# Fitting a minibinder to a DUF4143 domain

How do you cover a greasy patch of protein without stranding the polar groups around it? This site on a bacterial DUF4143 domain-containing protein mixes hydrophobic strand residues with polar loop groups and positive charges on a helix. Burying hydrocarbon is favorable, but any polar group that loses its water needs a new partner.

Target sequence: MMTCLAYCQERAKEFSCARQLVITLSDEEHCELDVFMLIDNQLALCIECKSGEYRQDIDRYVSLRKRLGLTGKKLVMCVAGLSDEHARGLTAMYDLTFVSEQGLLPHLRTLF

Starting minibinder, 74 residues: NLARRYARIMRRLDRQLERARRRAEASGGKLPPQRVPIPIDDRTETITVSGLPAFLAIIRYIKNVLRERALENQ

In silico complex, binder last:
Amino acid sequence: MMTCLAYCQERAKEFSCARQLVITLSDEEHCELDVFMLIDNQLALCIECKSGEYRQDIDRYVSLRKRLGLTGKKLVMCVAGLSDEHARGLTAMYDLTFVSEQGLLPHLRTLF
Amino acid sequence: NLARRYARIMRRLDRQLERARRRAEASGGKLPPQRVPIPIDDRTETITVSGLPAFLAIIRYIKNVLRERALENQ
């Protein structure tokens, strides 16, 4: 994660970041985000890192993306052990971006 | 009248931010969870955000979205 933050911060003229957020959607529904970034007061990016069970969480993160007014490229589920082919399939199926840990930085590079 | 709506939301966010900064300063950096309006289409949704860094980042994002929408509707 630090490499990705450093990459974005180096490219930003203005950089705002928060780590380890909990955003509540309703009384019983919340999303954890590992990172929220605002780059140059324009590019907002949400990243959640999962090391285990993630499939039951997808709908909540789709809802969060919609509430924040973000396109699918701006809310990223980084799943440990996910193959690139599986990540592409999930990304095509859901309006979110799925990446492996190795795919995270390449994805961020496409946003600049 | 979207421009008036956006201006009211931005003024509300500015007041909320100022109160939150003062409250955090008074309590050693701690900030109660903040209810944050998120304008989506023609309605305003609400989320709750914990922590001053998160609140600042999200407020800046929302204000940028509102400014962009106001310019598009001039």

All structures and binding outcomes here are computed predictions, with no experiments behind them. Each step makes one or two swaps in the reference, the best binder so far. The first reference is the starting design, which has no reliably predicted position on the target.

## The binder's second helix and its strands

Problem 1: What do A54P and N64E do in the second helix?

Solution: Predicted binding is reduced. Proline tends to disrupt helices, but neither design docks reliably, so contacts cannot confirm a cause.

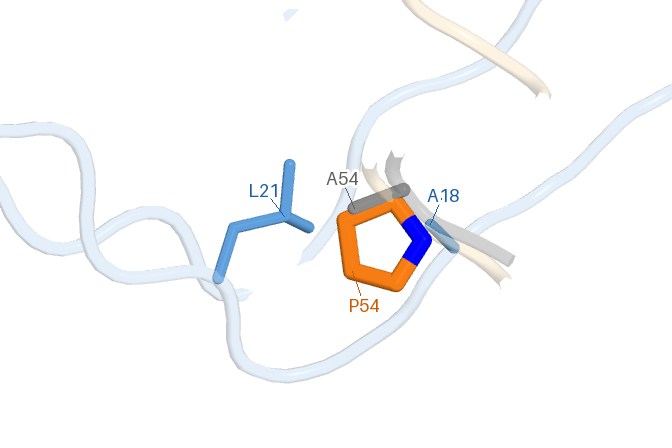
A54P is shown with the old side chain in gray, the new one in orange, and target A18 and L21 in blue. The close-ups each come from a single predicted structure, whose polar contacts are dashed; a bond that most other predictions lack is treated as absent in the text.

Problem 2: How does the second strand take I47L and V49M?

Solution: The pair reduces predicted binding. Both swaps give up the beta branching that strands like, a possible cost, though there is no dependable interface to inspect.

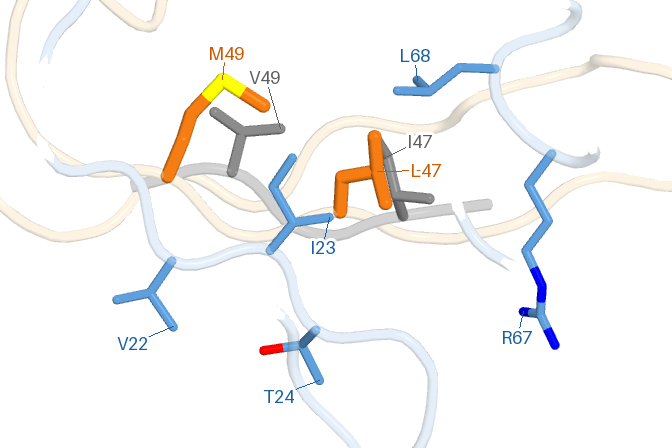
I47L and V49M appear with target V22, I23, T24, R67 and L68.

Problem 3: What follows from R60F and Y61E in the second helix?

Solution: Predicted binding drops. One swap removes a positive charge and the other adds a negative one, but the placement is too uncertain to tie either to a contact.

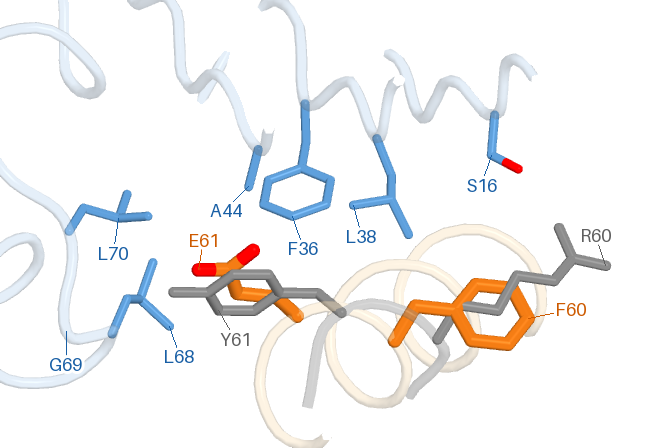
R60F and Y61E are drawn with target residues including S16, F36, L38 and L68.

Problem 4: What about I47L in the second strand with E68K in the second helix?

Solution: This also reduces predicted binding. A reshaped hydrocarbon and a reversed charge leave the docking unresolved and the loss unexplained.

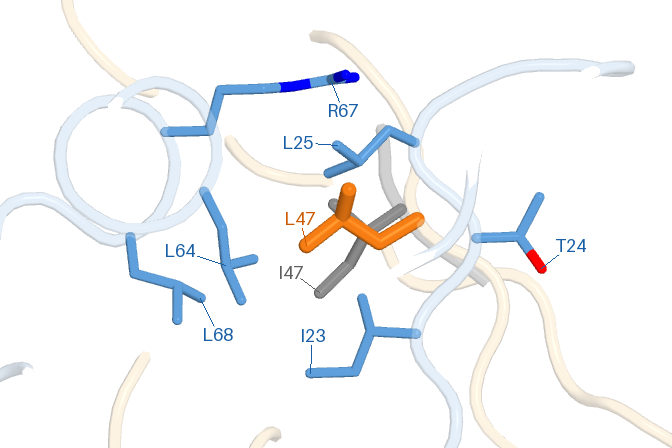
I47L is shown with target residues including I23, L25 and R67.

Problem 5: How does A54V fare alone?

Solution: Predicted binding is reduced. Valine is bulkier than alanine and less comfortable in a helix, but no trustworthy contacts show whether that matters here.

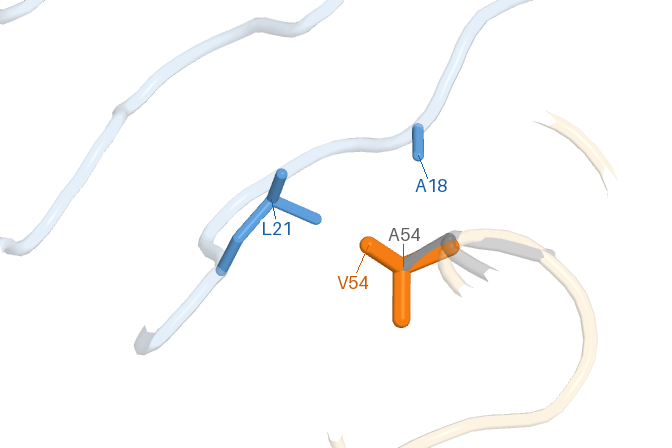
A54V appears with target A18 and L21.

Problem 6: What happens when I47W and T48H put rings on the second strand?

Solution: The swaps lower predicted binding. The rings offer more surface, yet the binder finds no definite position, so the cause stays open.

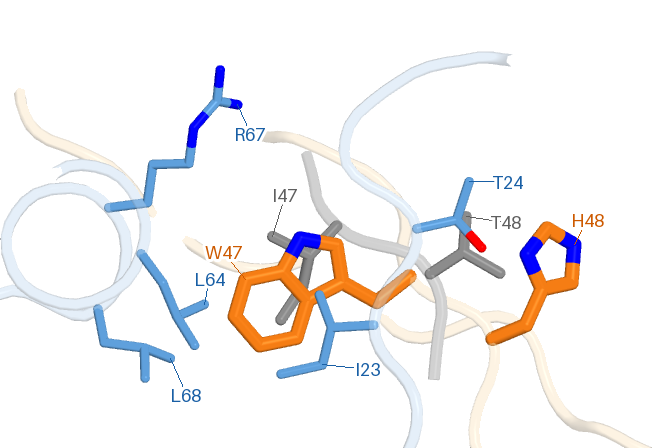
I47W and T48H are drawn with target I23, T24, L64, R67 and L68.

Problem 7: And I47M on its own?

Solution: It reduces predicted binding. In this background, branched isoleucine is favored over flexible methionine, for reasons the uncertain complex cannot reveal.

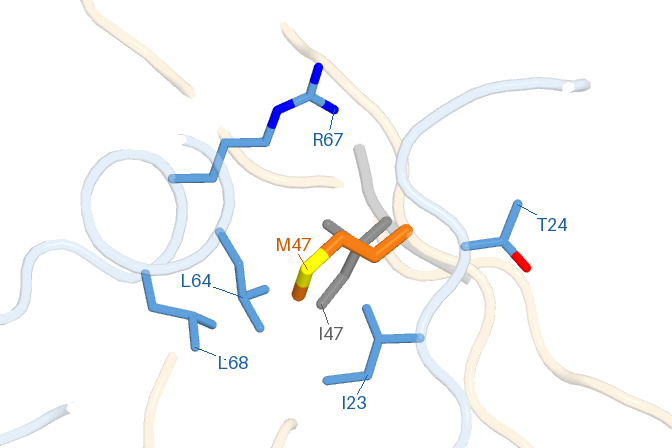
I47M is shown with target I23, T24, L64, R67 and L68.

Problem 8: What comes of I40V in the first strand and Y61F in the second helix?

Solution: Predicted binding falls. The swaps trim just one carbon and one hydroxyl, and there are no reliable contacts to explain the effect.

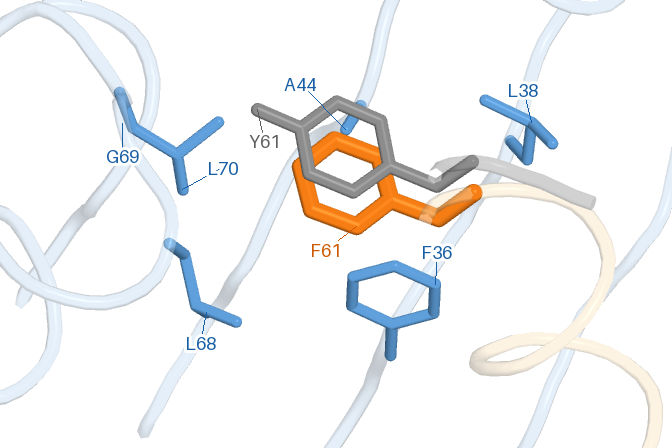
Y61F appears with target residues including F36, L38, A44 and L68.

Problem 9: How does the second helix respond to I58R and N64I?

Solution: Predicted binding is reduced. A greasy position becomes charged and a polar one becomes greasy, but with the docking in doubt, neither can be blamed.

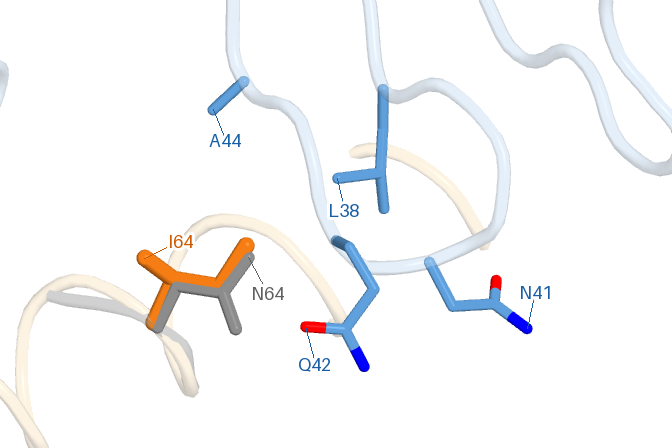
N64I is shown with target L38, N41, Q42 and A44, with the old binder overlaid on the new pose.

Problem 10: What do R60L and N64H do on the same helix?

Solution: They reduce predicted binding. Leucine drops a charge and histidine replaces an amide with a ring, but the model is too unsure to explain the loss. The starting design remains the reference.

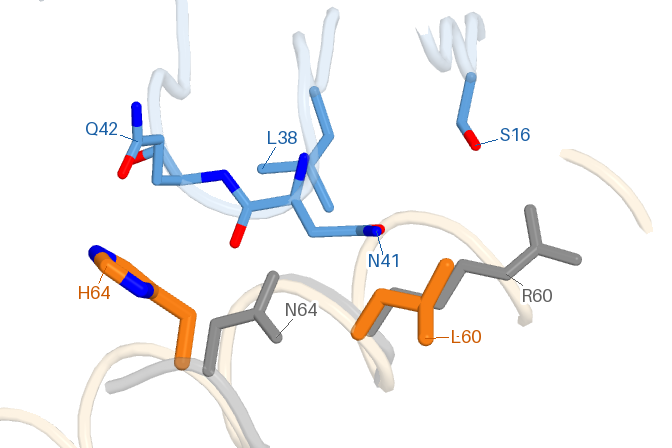
R60L and N64H are drawn with target S16, L38, N41 and Q42.

## The helix face opposite target F36

Problem 11: How does A57V in the second helix fare?

Solution: Predicted binding is greatly improved. The binder now has a well-defined position, with its V57 resting against target S16, C17 and F36. Valine's two extra methyl groups plausibly fill space that alanine cannot reach. The same swap at binder position 54 is unfavorable, which suggests that location matters more than added greasiness. A57V joins the reference.

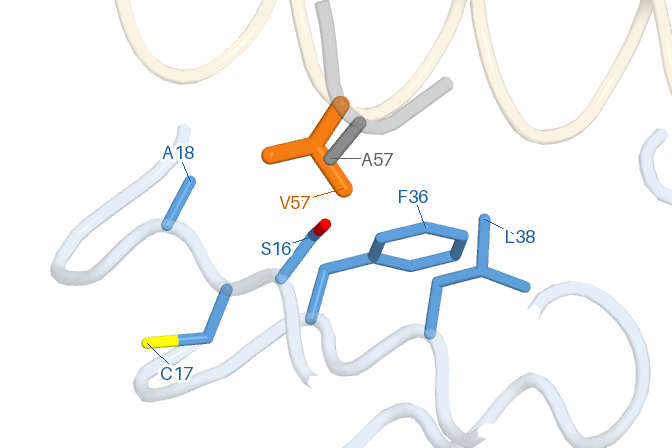
A57V appears with target S16, C17, A18, F36 and L38.

Problem 12: What happens with Y61H and V65M, further along that helix?

Solution: The pair improves predicted binding. Like the tyrosine before it, binder H61 lies against target F36 and A44 and hydrogen bonds to the backbone of target L68, though it gives up target L38 and L70. Binder M65 grazes target R67, L68 and G69, where valine has no lasting contact.

Elsewhere, binder E45 trades packing against target R67 for a salt bridge, binder R60 reaches target N41, and binder V57 loses target C17. A smaller ring that keeps the hydrogen bond may let the binder settle better, but neither swap is isolated. Both carry forward.

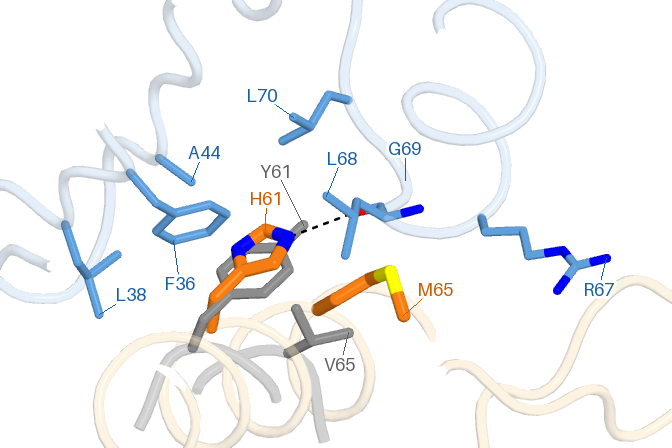
Y61H and V65M are shown with target residues including F36, A44, R67 and L68.

Problem 13: What is the effect of I38Y in the first strand together with H61V?

Solution: Predicted binding is sharply reduced, and the binder no longer docks reliably. In the reference, binder I38 leans on target R67, while binder H61 supplies both packing and a hydrogen bond. A valine side chain cannot make that bond, and tyrosine may crowd target R67. Either could be responsible, and neither is kept.

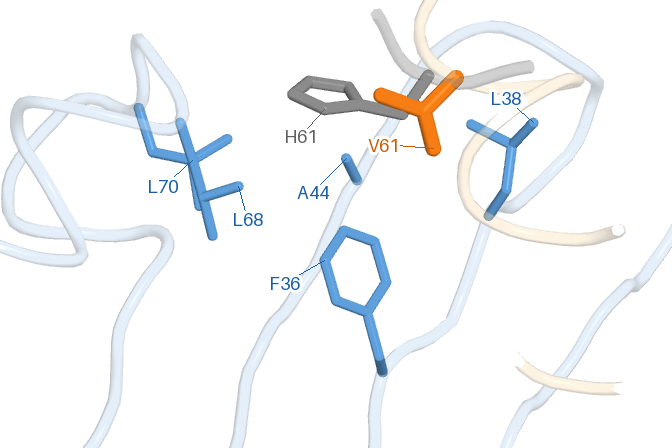
H61V is drawn with target F36, L38, A44, L68 and L70.

## The strand beside target I23 and R67

Problem 14: How do I47T in the second strand and R69T in the second helix play out?

Solution: They cause a large reduction in predicted binding. Binder I47 nestles against target I23 and R67. Threonine still touches target I23, but hydrogen bonds to target R67 instead of packing there, and also bonds to the backbone of target T24. Binder T69 loses arginine's faint contact with target G69.

Some packing appears elsewhere, while binder R60 leaves target N41. The new hydrogen bonds may not repay the lost hydrophobic burial, although R69T could contribute too. The reference stands.

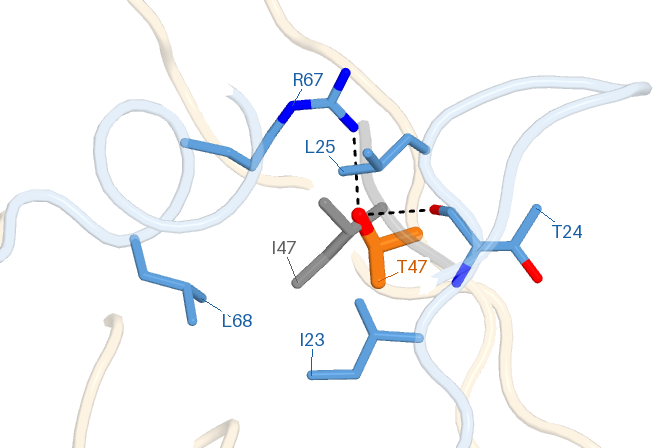
I47T appears with target I23, T24, L25, R67 and L68.

Problem 15: What about I47W paired with R60N in the second helix?

Solution: Predicted binding is essentially unchanged. Tryptophan keeps target I23 and R67 and extends to target L25, L64 and L68. The shorter asparagine loses arginine's hydrogen bond to target S16 and only brushes target L38 and N41.

The binder also gains packing at target C17 and A18, but its I38 and T46 lose target R67, its N64 loses packing against target N41, and its R43 comes near the like-charged target R67. Gains and losses may cancel, and neither swap is kept.

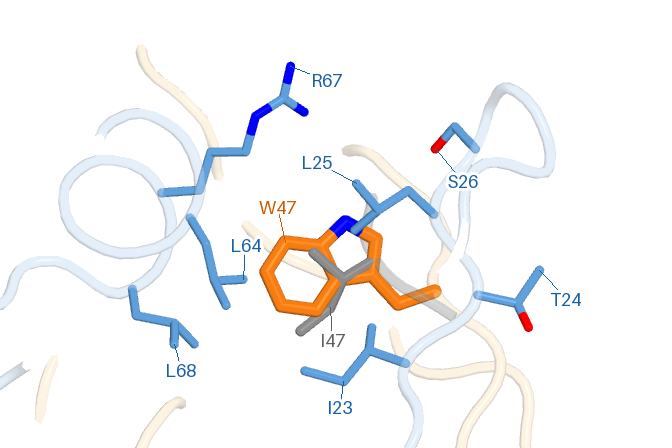
I47W is shown with target residues including I23, L25, L64, R67 and L68.

Problem 16: What do T48W in the second strand and E68R in the second helix bring?

Solution: Predicted binding is improved. Binder W48 retains threonine's backbone hydrogen bond with target T24 and adds packing against target T24 and L25. Binder R68 skims target N41 and Q42, where glutamate has no steady partner.

Binder S50 also gains a backbone hydrogen bond with target V22, and binder H61 reaches target L38, while binder R60 loses target N41. Longer strand pairing with a ring alongside is a plausible explanation, though the credit cannot be divided. Both swaps enter the reference.

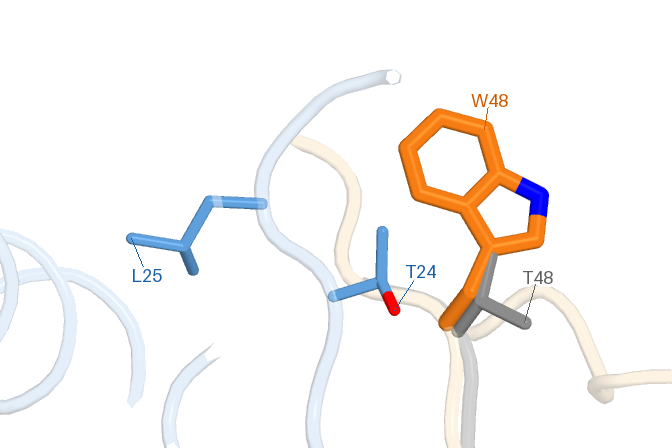
T48W is drawn with target T24 and L25.

Problem 17: How does the second strand take E45Y and T46Q?

Solution: Predicted binding stays about the same. Binder Y45 rests against target R67 as glutamate does, but lacks its salt bridge, which suggests that this charge pair is dispensable here. The backbone hydrogen bond from binder position 46 to target R67 survives the new side chain. The reference is retained.

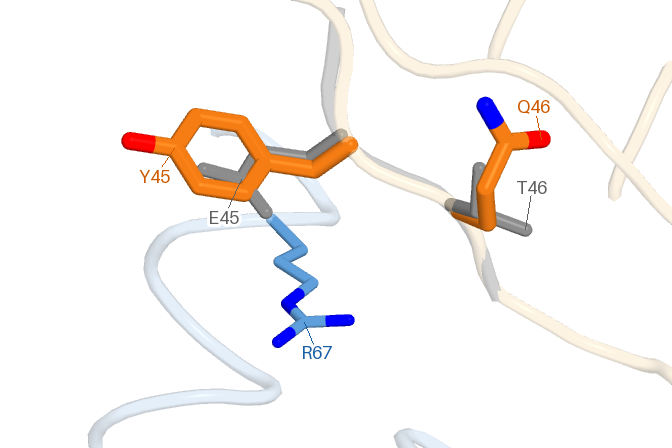
E45Y and T46Q appear with target R67.

## The whole interface

The best design comes from step 16 and carries T48W, A57V, Y61H, V65M and E68R. Its predicted binding is far better than the start's, and its interface is confidently modelled.

Final sequence: NLARRYARIMRRLDRQLERARRRAEASGGKLPPQRVPIPIDDRTETIWVSGLPAFLVIIRHIKNMLRRRALENQ

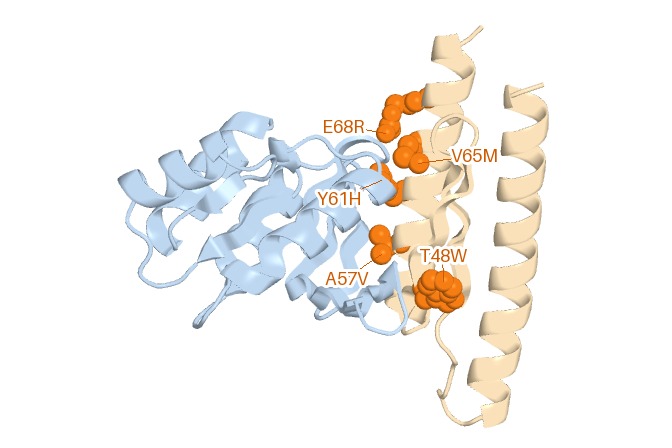
The final complex shows the target in pale blue, the binder in pale orange, and the side chains that differ from the start as orange spheres.

On the binder's helix, the predictions favor a hydrophobic center with polar edges. Valine at 57 has the clearest support, while binder A54 and I58 cover target L21. At 61, the favored design has a ring that both packs against target F36 and hydrogen bonds to the backbone of target L68. Binder R60 and N64 supply hydrogen bonds to target S16 and N41.

Along the strand, the predictions favor backbone pairing of binder positions 48 and 50 with target T24 and V22, a broad ring at 48, and a hydrophobic side chain at 47, where isoleucine is the safest choice. Binder I38, E45, T46 and I47 gather around target R67, though the salt bridge there appears optional.

The swaps to treat most warily are threonine at 47 and valine at 61. Each comes with a large predicted loss, although their partners, R69T and I38Y, may share the blame.